Biochemist: The target is a DUF6306 domain-containing protein from Alphaproteobacteria, or possibly one domain of it, and the binder is a 78-residue minibinder.

Target: MSKGAFSVTPSDDRTNHSEPGLSAQNELIDDLNILLEAERAGTRVAISSAKDTASADLKKFLASLKHDEAHWCDMLTRNIEKVNGTPSLRCGDFYDKAMAIDDILERLDFLNRGQAWVVRKLDDLIARVENTELRSDLQLMHDNHRASIAETTRILQAAK

Starting binder: DDAAFERVKARLRELIDALDDAKTPEEYEYLFAELLMVFSRYWYENGYGKYGHDSPELQELWALVDEFLDRMDERERR

Predicted starting complex, target first:
Amino acid sequence: MSKGAFSVTPSDDRTNHSEPGLSAQNELIDDLNILLEAERAGTRVAISSAKDTASADLKKFLASLKHDEAHWCDMLTRNIEKVNGTPSLRCGDFYDKAMAIDDILERLDFLNRGQAWVVRKLDDLIARVENTELRSDLQLMHDNHRASIAETTRILQAAK
Amino acid sequence: DDAAFERVKARLRELIDALDDAKTPEEYEYLFAELLMVFSRYWYENGYGKYGHDSPELQELWALVDEFLDRMDERERR
Repeated sequence: MSKGAFSVTPSDDRTNHSEPGLSAQNELIDDLNILLEAERAGTRVAISSAKDTASADLKKFLASLKHDEAHWCDMLTRNIEKVNGTPSLRCGDFYDKAMAIDDILERLDFLNRGQAWVVRKLDDLIARVENTELRSDLQLMHDNHRASIAETTRILQAAK
Repeated sequence: DDAAFERVKARLRELIDALDDAKTPEEYEYLFAELLMVFSRYWYENGYGKYGHDSPELQELWALVDEFLDRMDERERR
């Protein structure tokens, strides 16, 4: 199990958690920003990886993936702003790690593990979010990521 | 809206041009984050669905994102 392969929780957690209501909102903002940074990196990985393959089918899948990832970036940004947070402008280190993998199928496997991490983060966040509109948005993101994981898995299986 | 499309297109070109003044990988990443936020915001505000990305306007905007990343890669090689 490569759950730690991501190291995607390096976000700056300098927020003071001693005040219950303010601490919970700051924790929410931090969690949304961690997801935003991951989705931005995933968007860049999808765009760059489409250039690294001659497979028309894989290019088409990656084009669909970049569209989805960009949509989730906007959803996260808007929800961060709604709770008076500042959306992160960082990409995180996922992009550099993914692109260091030269083999496109191995890179897709790494990306798939990253998407699994996002699903687990979303499961945890959805369980704690009380705002109905945000929870619904996060659920749609969660479901989309599970569908993408399944499709990536099928691609990897077919290549073996 | 045609005016919104021209504004977003102009903004994306400004961000592409700003790469000329960026000096570090962190600055390139900040510009990319801004470019993607501007593009995603336009997508959302103009009612494009999660599917149906065949719009010539959206294809043109994605071409600008691709241009940005190509120039960013060139700058990092220097």

What is the site like?

Structural biologist: It is mostly helical. One target helix presents R40, T43, R44, I47 and K51, another presents H67, A70, H71, D74, T77 and R78, and a loop adds L89 and C91. The binder meets them mainly with helices 2 and 3. All structures and effects on binding here are computed, not measured. Each trial modifies the best design so far, the parent.

Biochemist: The first trial is S40→K in binder helix 2. The serine only grazes target A70 and D74. What happens?

Structural biologist: The modelled interface deteriorates sharply. The lysine lies against target A70, H71 and D74 without forming a salt bridge, so its charge may be confined where it finds no compensation.

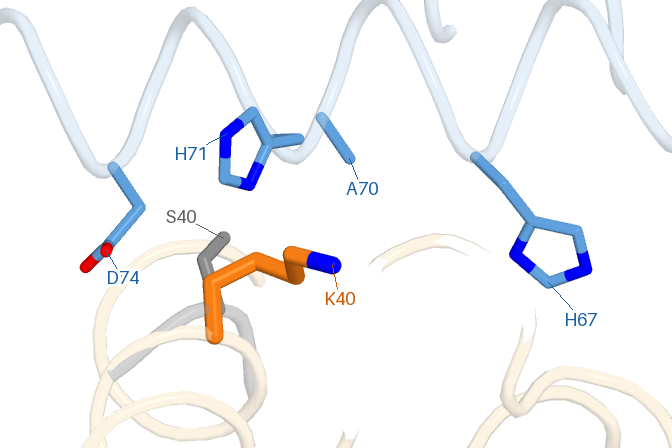
Binder S40→K beside target H67, A70, H71 and D74, with the old side chain gray, the new one orange and target residues blue. Only one of the repeated predictions is pictured each time, with dashes for its possible hydrogen bonds; the text goes by what most predictions agree on, which may be fewer bonds.

Biochemist: And S40→A, at the same spot?

Structural biologist: That is expected to help, and it becomes the parent. Alanine still only brushes target A70 and D74, while binder R41 loses its salt bridge to target D74 and binder H53 leaves target H67. The contacts don't explain the gain, though alanine generally favors a helix more than serine does.

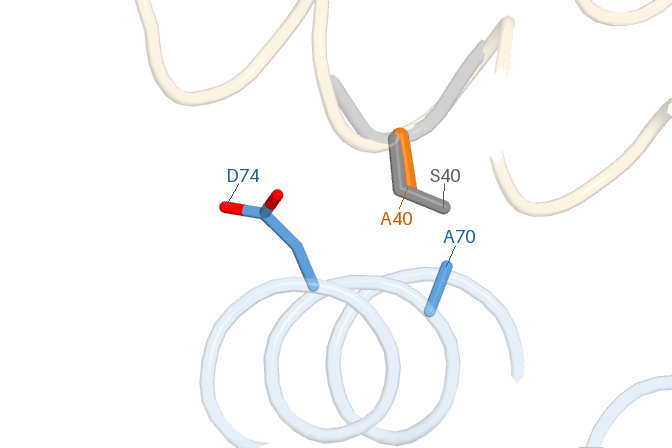
Binder S40→A with target A70 and D74.

Biochemist: What about G52→A, in the binder loop between helices 2 and 3? The glycine has no stable contact with the target.

Structural biologist: It is expected to hurt, so the glycine stays. Alanine makes no stable contact either. Perhaps the loop prefers a backbone shape that glycine adopts more easily.

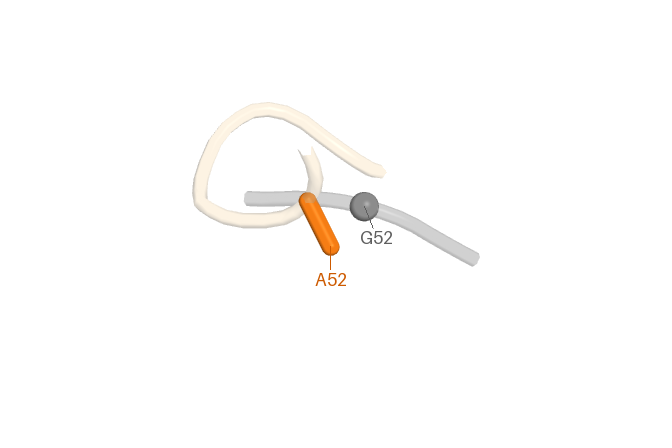
Binder G52→A, with no target residue near enough to draw.

Biochemist: Next, binder helix 2 takes Y30→A, W43→M and Y44→R. Y30 rests on target L89, and W43 has no steady partner in this parent. Y44 lies against target A70, H71 and D74 and hydrogen-bonds to the H67 backbone.

Structural biologist: The modelled interface improves, and all three are carried forward. A30 still reaches target L89, M43 settles on target H67, and binder R44 forms a salt bridge with target D74, despite the like charge of target R78 nearby. Binder A40 now packs on target A70 and D74, and binder K50 gains a backbone hydrogen bond to target H71, though binder R41 and W62 each lose a polar contact. Shedding bulky rings may allow a closer fit, but no single change can be credited.

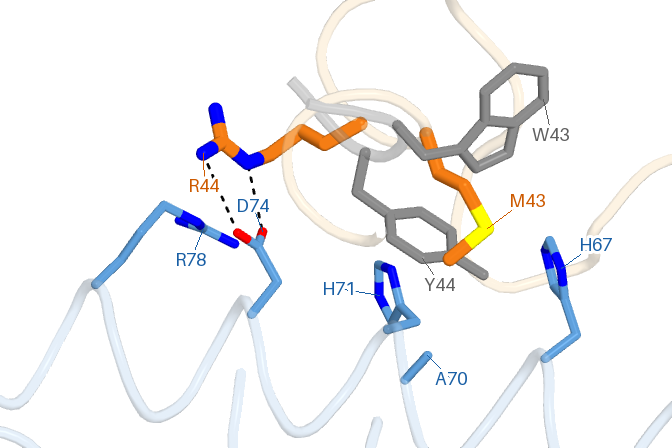
Binder Y44→R and W43→M with target H67, A70, H71, D74 and R78.

Biochemist: With binder A40 sitting on target A70 and D74, what does A40→Q do?

Structural biologist: The prediction hardly moves, and alanine is retained. Glutamine touches the same two residues, while binder K50 trades its bond to target H71 for a salt bridge with target D68. Since a longer neutral side chain fits, lysine's trouble probably wasn't size alone.

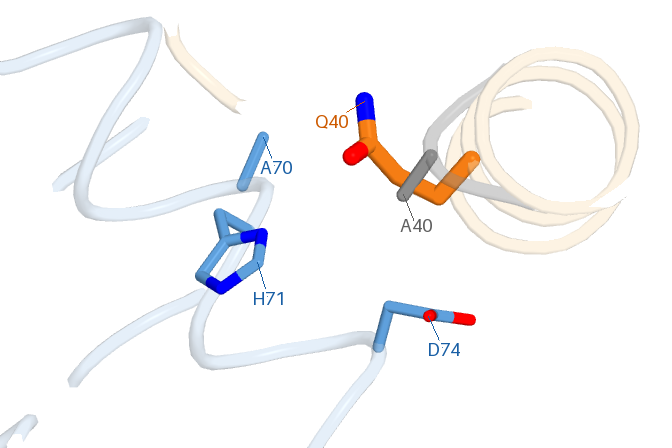
Binder A40→Q with target A70, H71 and D74.

Biochemist: Then M72→D in binder helix 3, where the methionine leans on target R44?

Structural biologist: This is expected to be a much weaker binder. Aspartate makes no lasting contact, and binder L69 and D73 also let go of target R44. An acid might seem a natural partner for arginine, but the methionine probably supplies nonpolar packing that a short, charged group cannot.

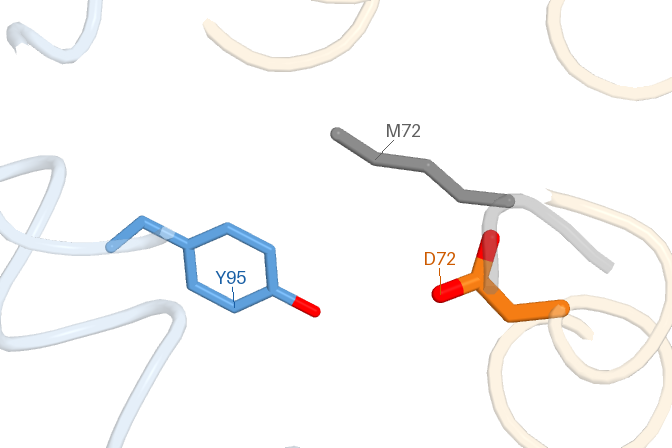
Binder M72→D with target Y95, the old binder laid onto the new pose.

Biochemist: How about A33→P and L36→Q in binder helix 2, with D70→N in helix 3? A33 touches target R40 and L89, L36 touches target R40 and T43, and D70 pairs with target K51.

Structural biologist: Together they are expected to hurt badly. P33 keeps alanine's partners, Q36 hydrogen-bonds to target T43 in place of leucine's packing, and N70 holds target K51 by only a hydrogen bond. Proline may strain the helix, but the lost packing or charge could matter too.

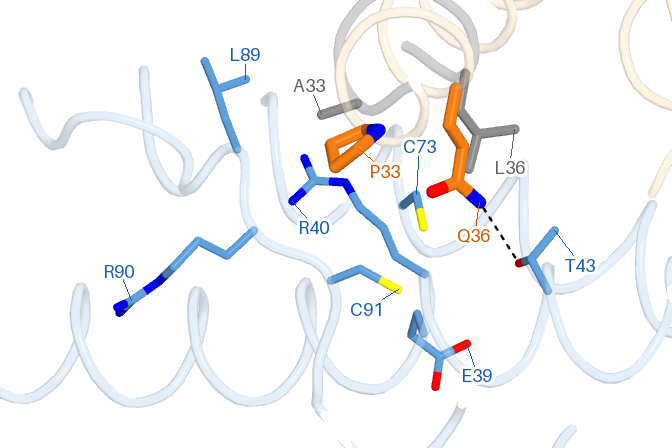
Binder L36→Q and A33→P with target residues including R40, T43 and L89.

Biochemist: Another trial combines F32→W, A33→D and L36→D in binder helix 2. F32 covers target R40, R44 and C91, next to the A33 and L36 contacts around target R40.

Structural biologist: The modelled interface deteriorates severely. The binder has no reliable predicted placement, so I can't describe new contacts. Two acids and a larger ring probably disrupt a patch that depends on nonpolar fit, despite the arginines there.

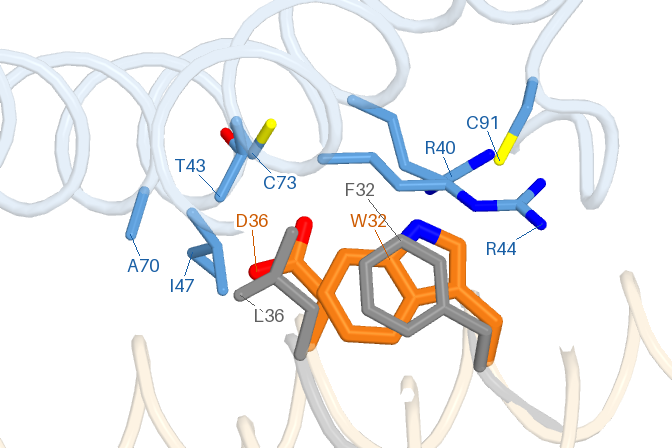
Binder L36→D and F32→W near target R40, T43, R44 and C91, the variant laid onto the parent's pose.

Biochemist: Now G52→A appears with L58→Y and E76→S in binder helix 3. G52 and L58 skim target H67, and E76 has a salt bridge to target R44.

Structural biologist: Predicted binding is about the same, so the parent stands. Y58 hydrogen-bonds to target H67, while A52 and S76 hold no steady contacts. The new bond might offset the lost bridge and the cost alanine showed alone, but the effects can't be separated.

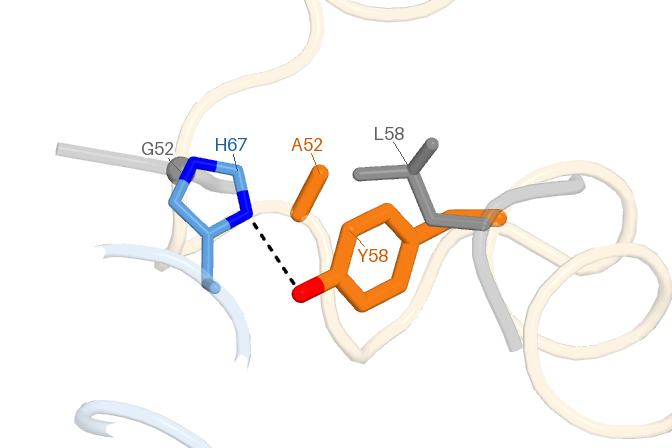
Binder L58→Y and G52→A with target H67.

Biochemist: What of binder F32→Y, L36→R and R44→L? The first two belong to the patch around target R40, and binder R44 pairs with target D74.

Structural biologist: A far weaker binder is expected. It docks differently, with Y32 on target L89, R36 on target T86 and L89, and L44 without a steady partner. Arginine at 36 may be repelled by target R40, and the bridge to target D74 is gone too.

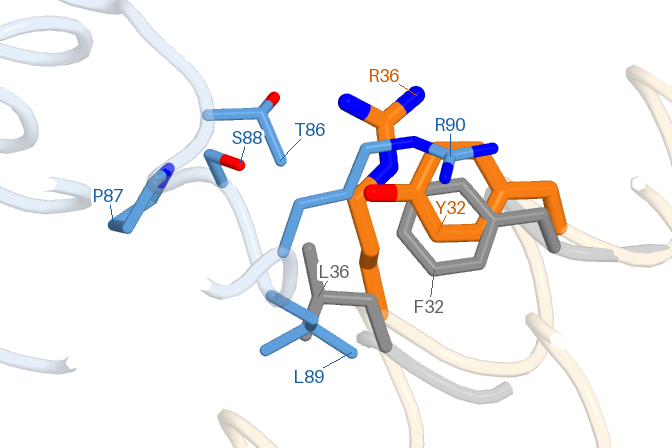
Binder L36→R and F32→Y with target residues T86 to R90, the old binder laid onto the new pose.

Biochemist: Consider binder Y28→L in helix 2, K50→L in the loop and V65→L in helix 3. Y28 has no stable target contact, and V65 grazes target I47. K50 lies on target H71 and W72, with that backbone bond to H71.

Structural biologist: This one is expected to be a stronger binder, and it takes over as parent. L50 keeps the backbone bond and nestles among target D68, H71, W72 and L140, a largely ring-lined, nonpolar pocket that plausibly suits leucine. Binder L36 also reaches target C73. L28 and L65 make no steady target contact, though they could contribute through the binder's fold.

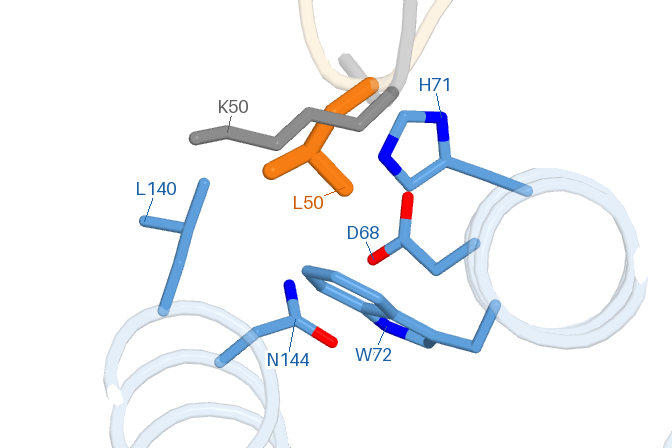
Binder K50→L with target D68, H71, W72, L140 and N144.

Biochemist: And binder G49→S, L50→F and W62→F? G49 makes a backbone hydrogen bond to target H67, L50 occupies that pocket, and W62, in helix 3, spans target I47, K66 and H67.

Structural biologist: The set is expected to hurt and is dropped. S49 preserves the bond, and F50 keeps the pocket contacts and adds target N144, but loses the backbone bond to target H71. F62 no longer reaches target I47. Either loss could outweigh the extra packing.

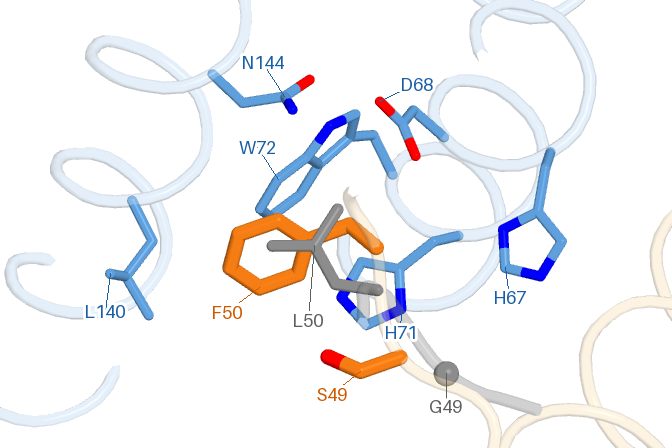
Binder L50→F and G49→S with target H67, D68, H71, W72, L140 and N144.

Biochemist: Binder D66, in helix 3, touches target I47 and forms a salt bridge with target K51. What follows from D66→E?

Structural biologist: The modelled interface is no better or worse, so aspartate remains. Glutamate stays on target I47 but loses the bridge, which suggests that pairing is dispensable, perhaps because binder D70 also serves target K51.

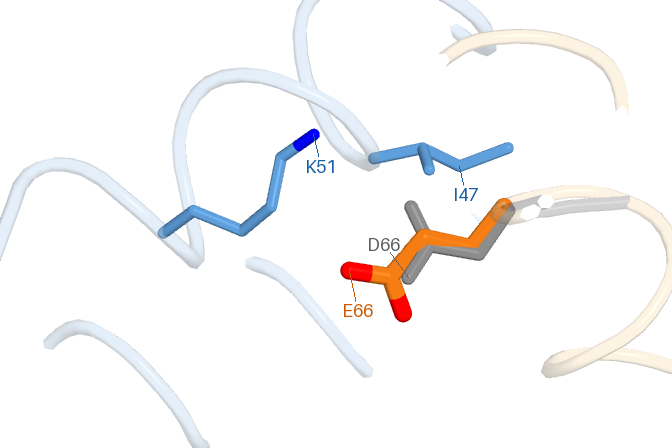
Binder D66→E with target I47 and K51.

Biochemist: What about M37→R, where the binder's helix 2 methionine rests on target T77?

Structural biologist: Little difference is expected, and the parent is kept. Arginine packs on target T77 too, presumably using its hydrocarbon stem as methionine did.

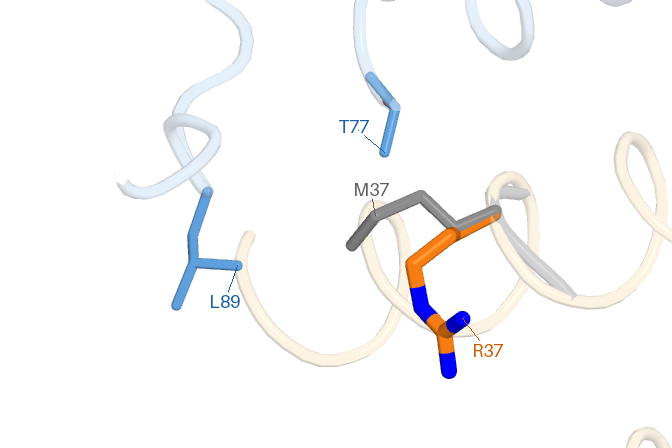
Binder M37→R with target T77 and L89.

Biochemist: Then binder E29→M, D66→E and D73→G. E29, in helix 2, brushes the target's L89 to C91 loop, and D66 contacts target I47 and K51. D73, in helix 3, forms a salt bridge with target R44 and a hydrogen bond to target Y95.

Structural biologist: Predicted binding holds level, and none is adopted. M29 packs on target R90 and C91, and E66 keeps the bridge this time. G73 loses both partners, and binder M72 slips off target R44. The new packing may compensate, or those contacts may be individually modest.

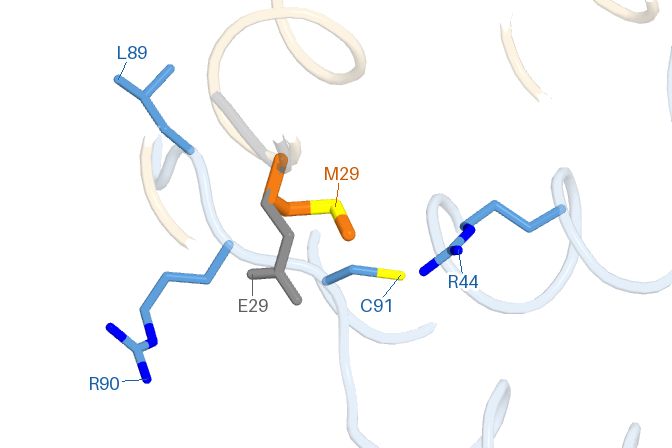
Binder E29→M with target R44, L89, R90 and C91.

Biochemist: How do binder Y48→R, W62→E and L69→A fare? Y48, in the loop, has a backbone hydrogen bond to target H67. W62 covers target I47, K66 and H67, and L69, in helix 3, sits on target R44 and I47.

Structural biologist: The modelled interface deteriorates, so the parent stays. R48 loses the bond, E62 hydrogen-bonds to target H67 but leaves I47, and A69 reaches only target I47. Thinner nonpolar cover from helix 3 is a plausible cause.

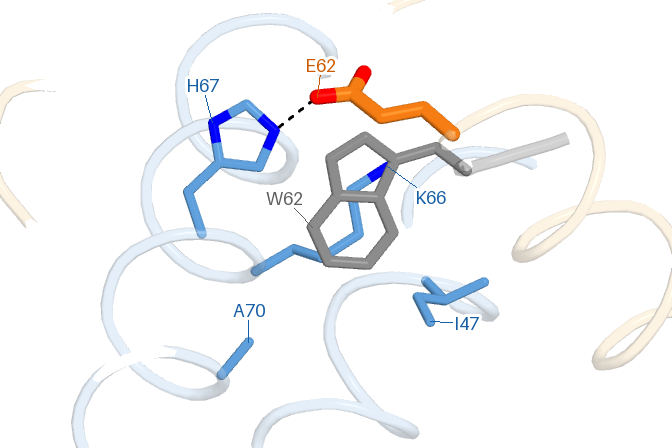
Binder W62→E with target I47, K66, H67 and A70.

Biochemist: And binder A30→L, L50→S and L69→D? A30 touches target L89, L50 fills the pocket by target W72, and L69 lies across target R44 and I47.

Structural biologist: They are expected to make a weaker binder. L30 still meets target L89, but S50 largely vacates the pocket. D69 gains a hydrogen bond to target S48 and a salt bridge to target K51, while binder D66 and D73 lose their bridges. The new polar contacts apparently fail to repay those losses.

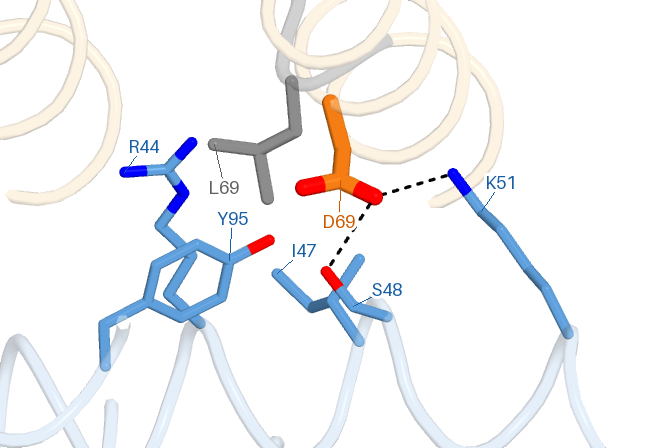
Binder L69→D with target R44, I47, S48, K51 and Y95.

Biochemist: Which design comes out best overall?

Structural biologist: The one carrying Y28→L, Y30→A, S40→A, W43→M, Y44→R, K50→L and V65→L. Its interface is confidently predicted, and it is expected to be a much stronger binder than the start.

Final binder: DDAAFERVKARLRELIDALDDAKTPEELEALFAELLMVFARYMRENGYGLYGHDSPELQELWALLDEFLDRMDERERR

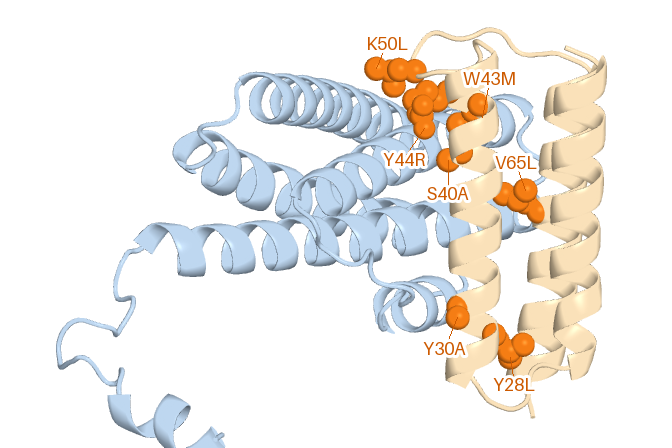
The final complex, with the target pale blue, the binder pale orange and side chains that differ from the start as orange spheres.

Biochemist: So what does this target want from a binder?

Structural biologist: The predictions favor nonpolar packing, even beside the target's arginines. That means binder F32, A33 and L36 around target R40, and W62, L69 and M72 along target I47 and R44. They favor leucine at binder 50 in the pocket by target H71 and W72, with loop backbone bonds to target H67 and H71. In binder helix 2, they favor alanine at 40, methionine at 43 over target H67, and arginine at 44 facing target D74. Much of this rests on grouped changes.

Binder acids at 66, 70, 73 and 76 complement target K51 and R44, though several of those bridges look negotiable, and binder 37 accepts methionine or arginine. The predictions argue against lysine at binder 40, aspartate at 72 and, less firmly, alanine at 52. They also disfavor combinations that put proline or charged and polar groups at binder 33 and 36, or strip the nonpolar side chains from 50, 62 and 69.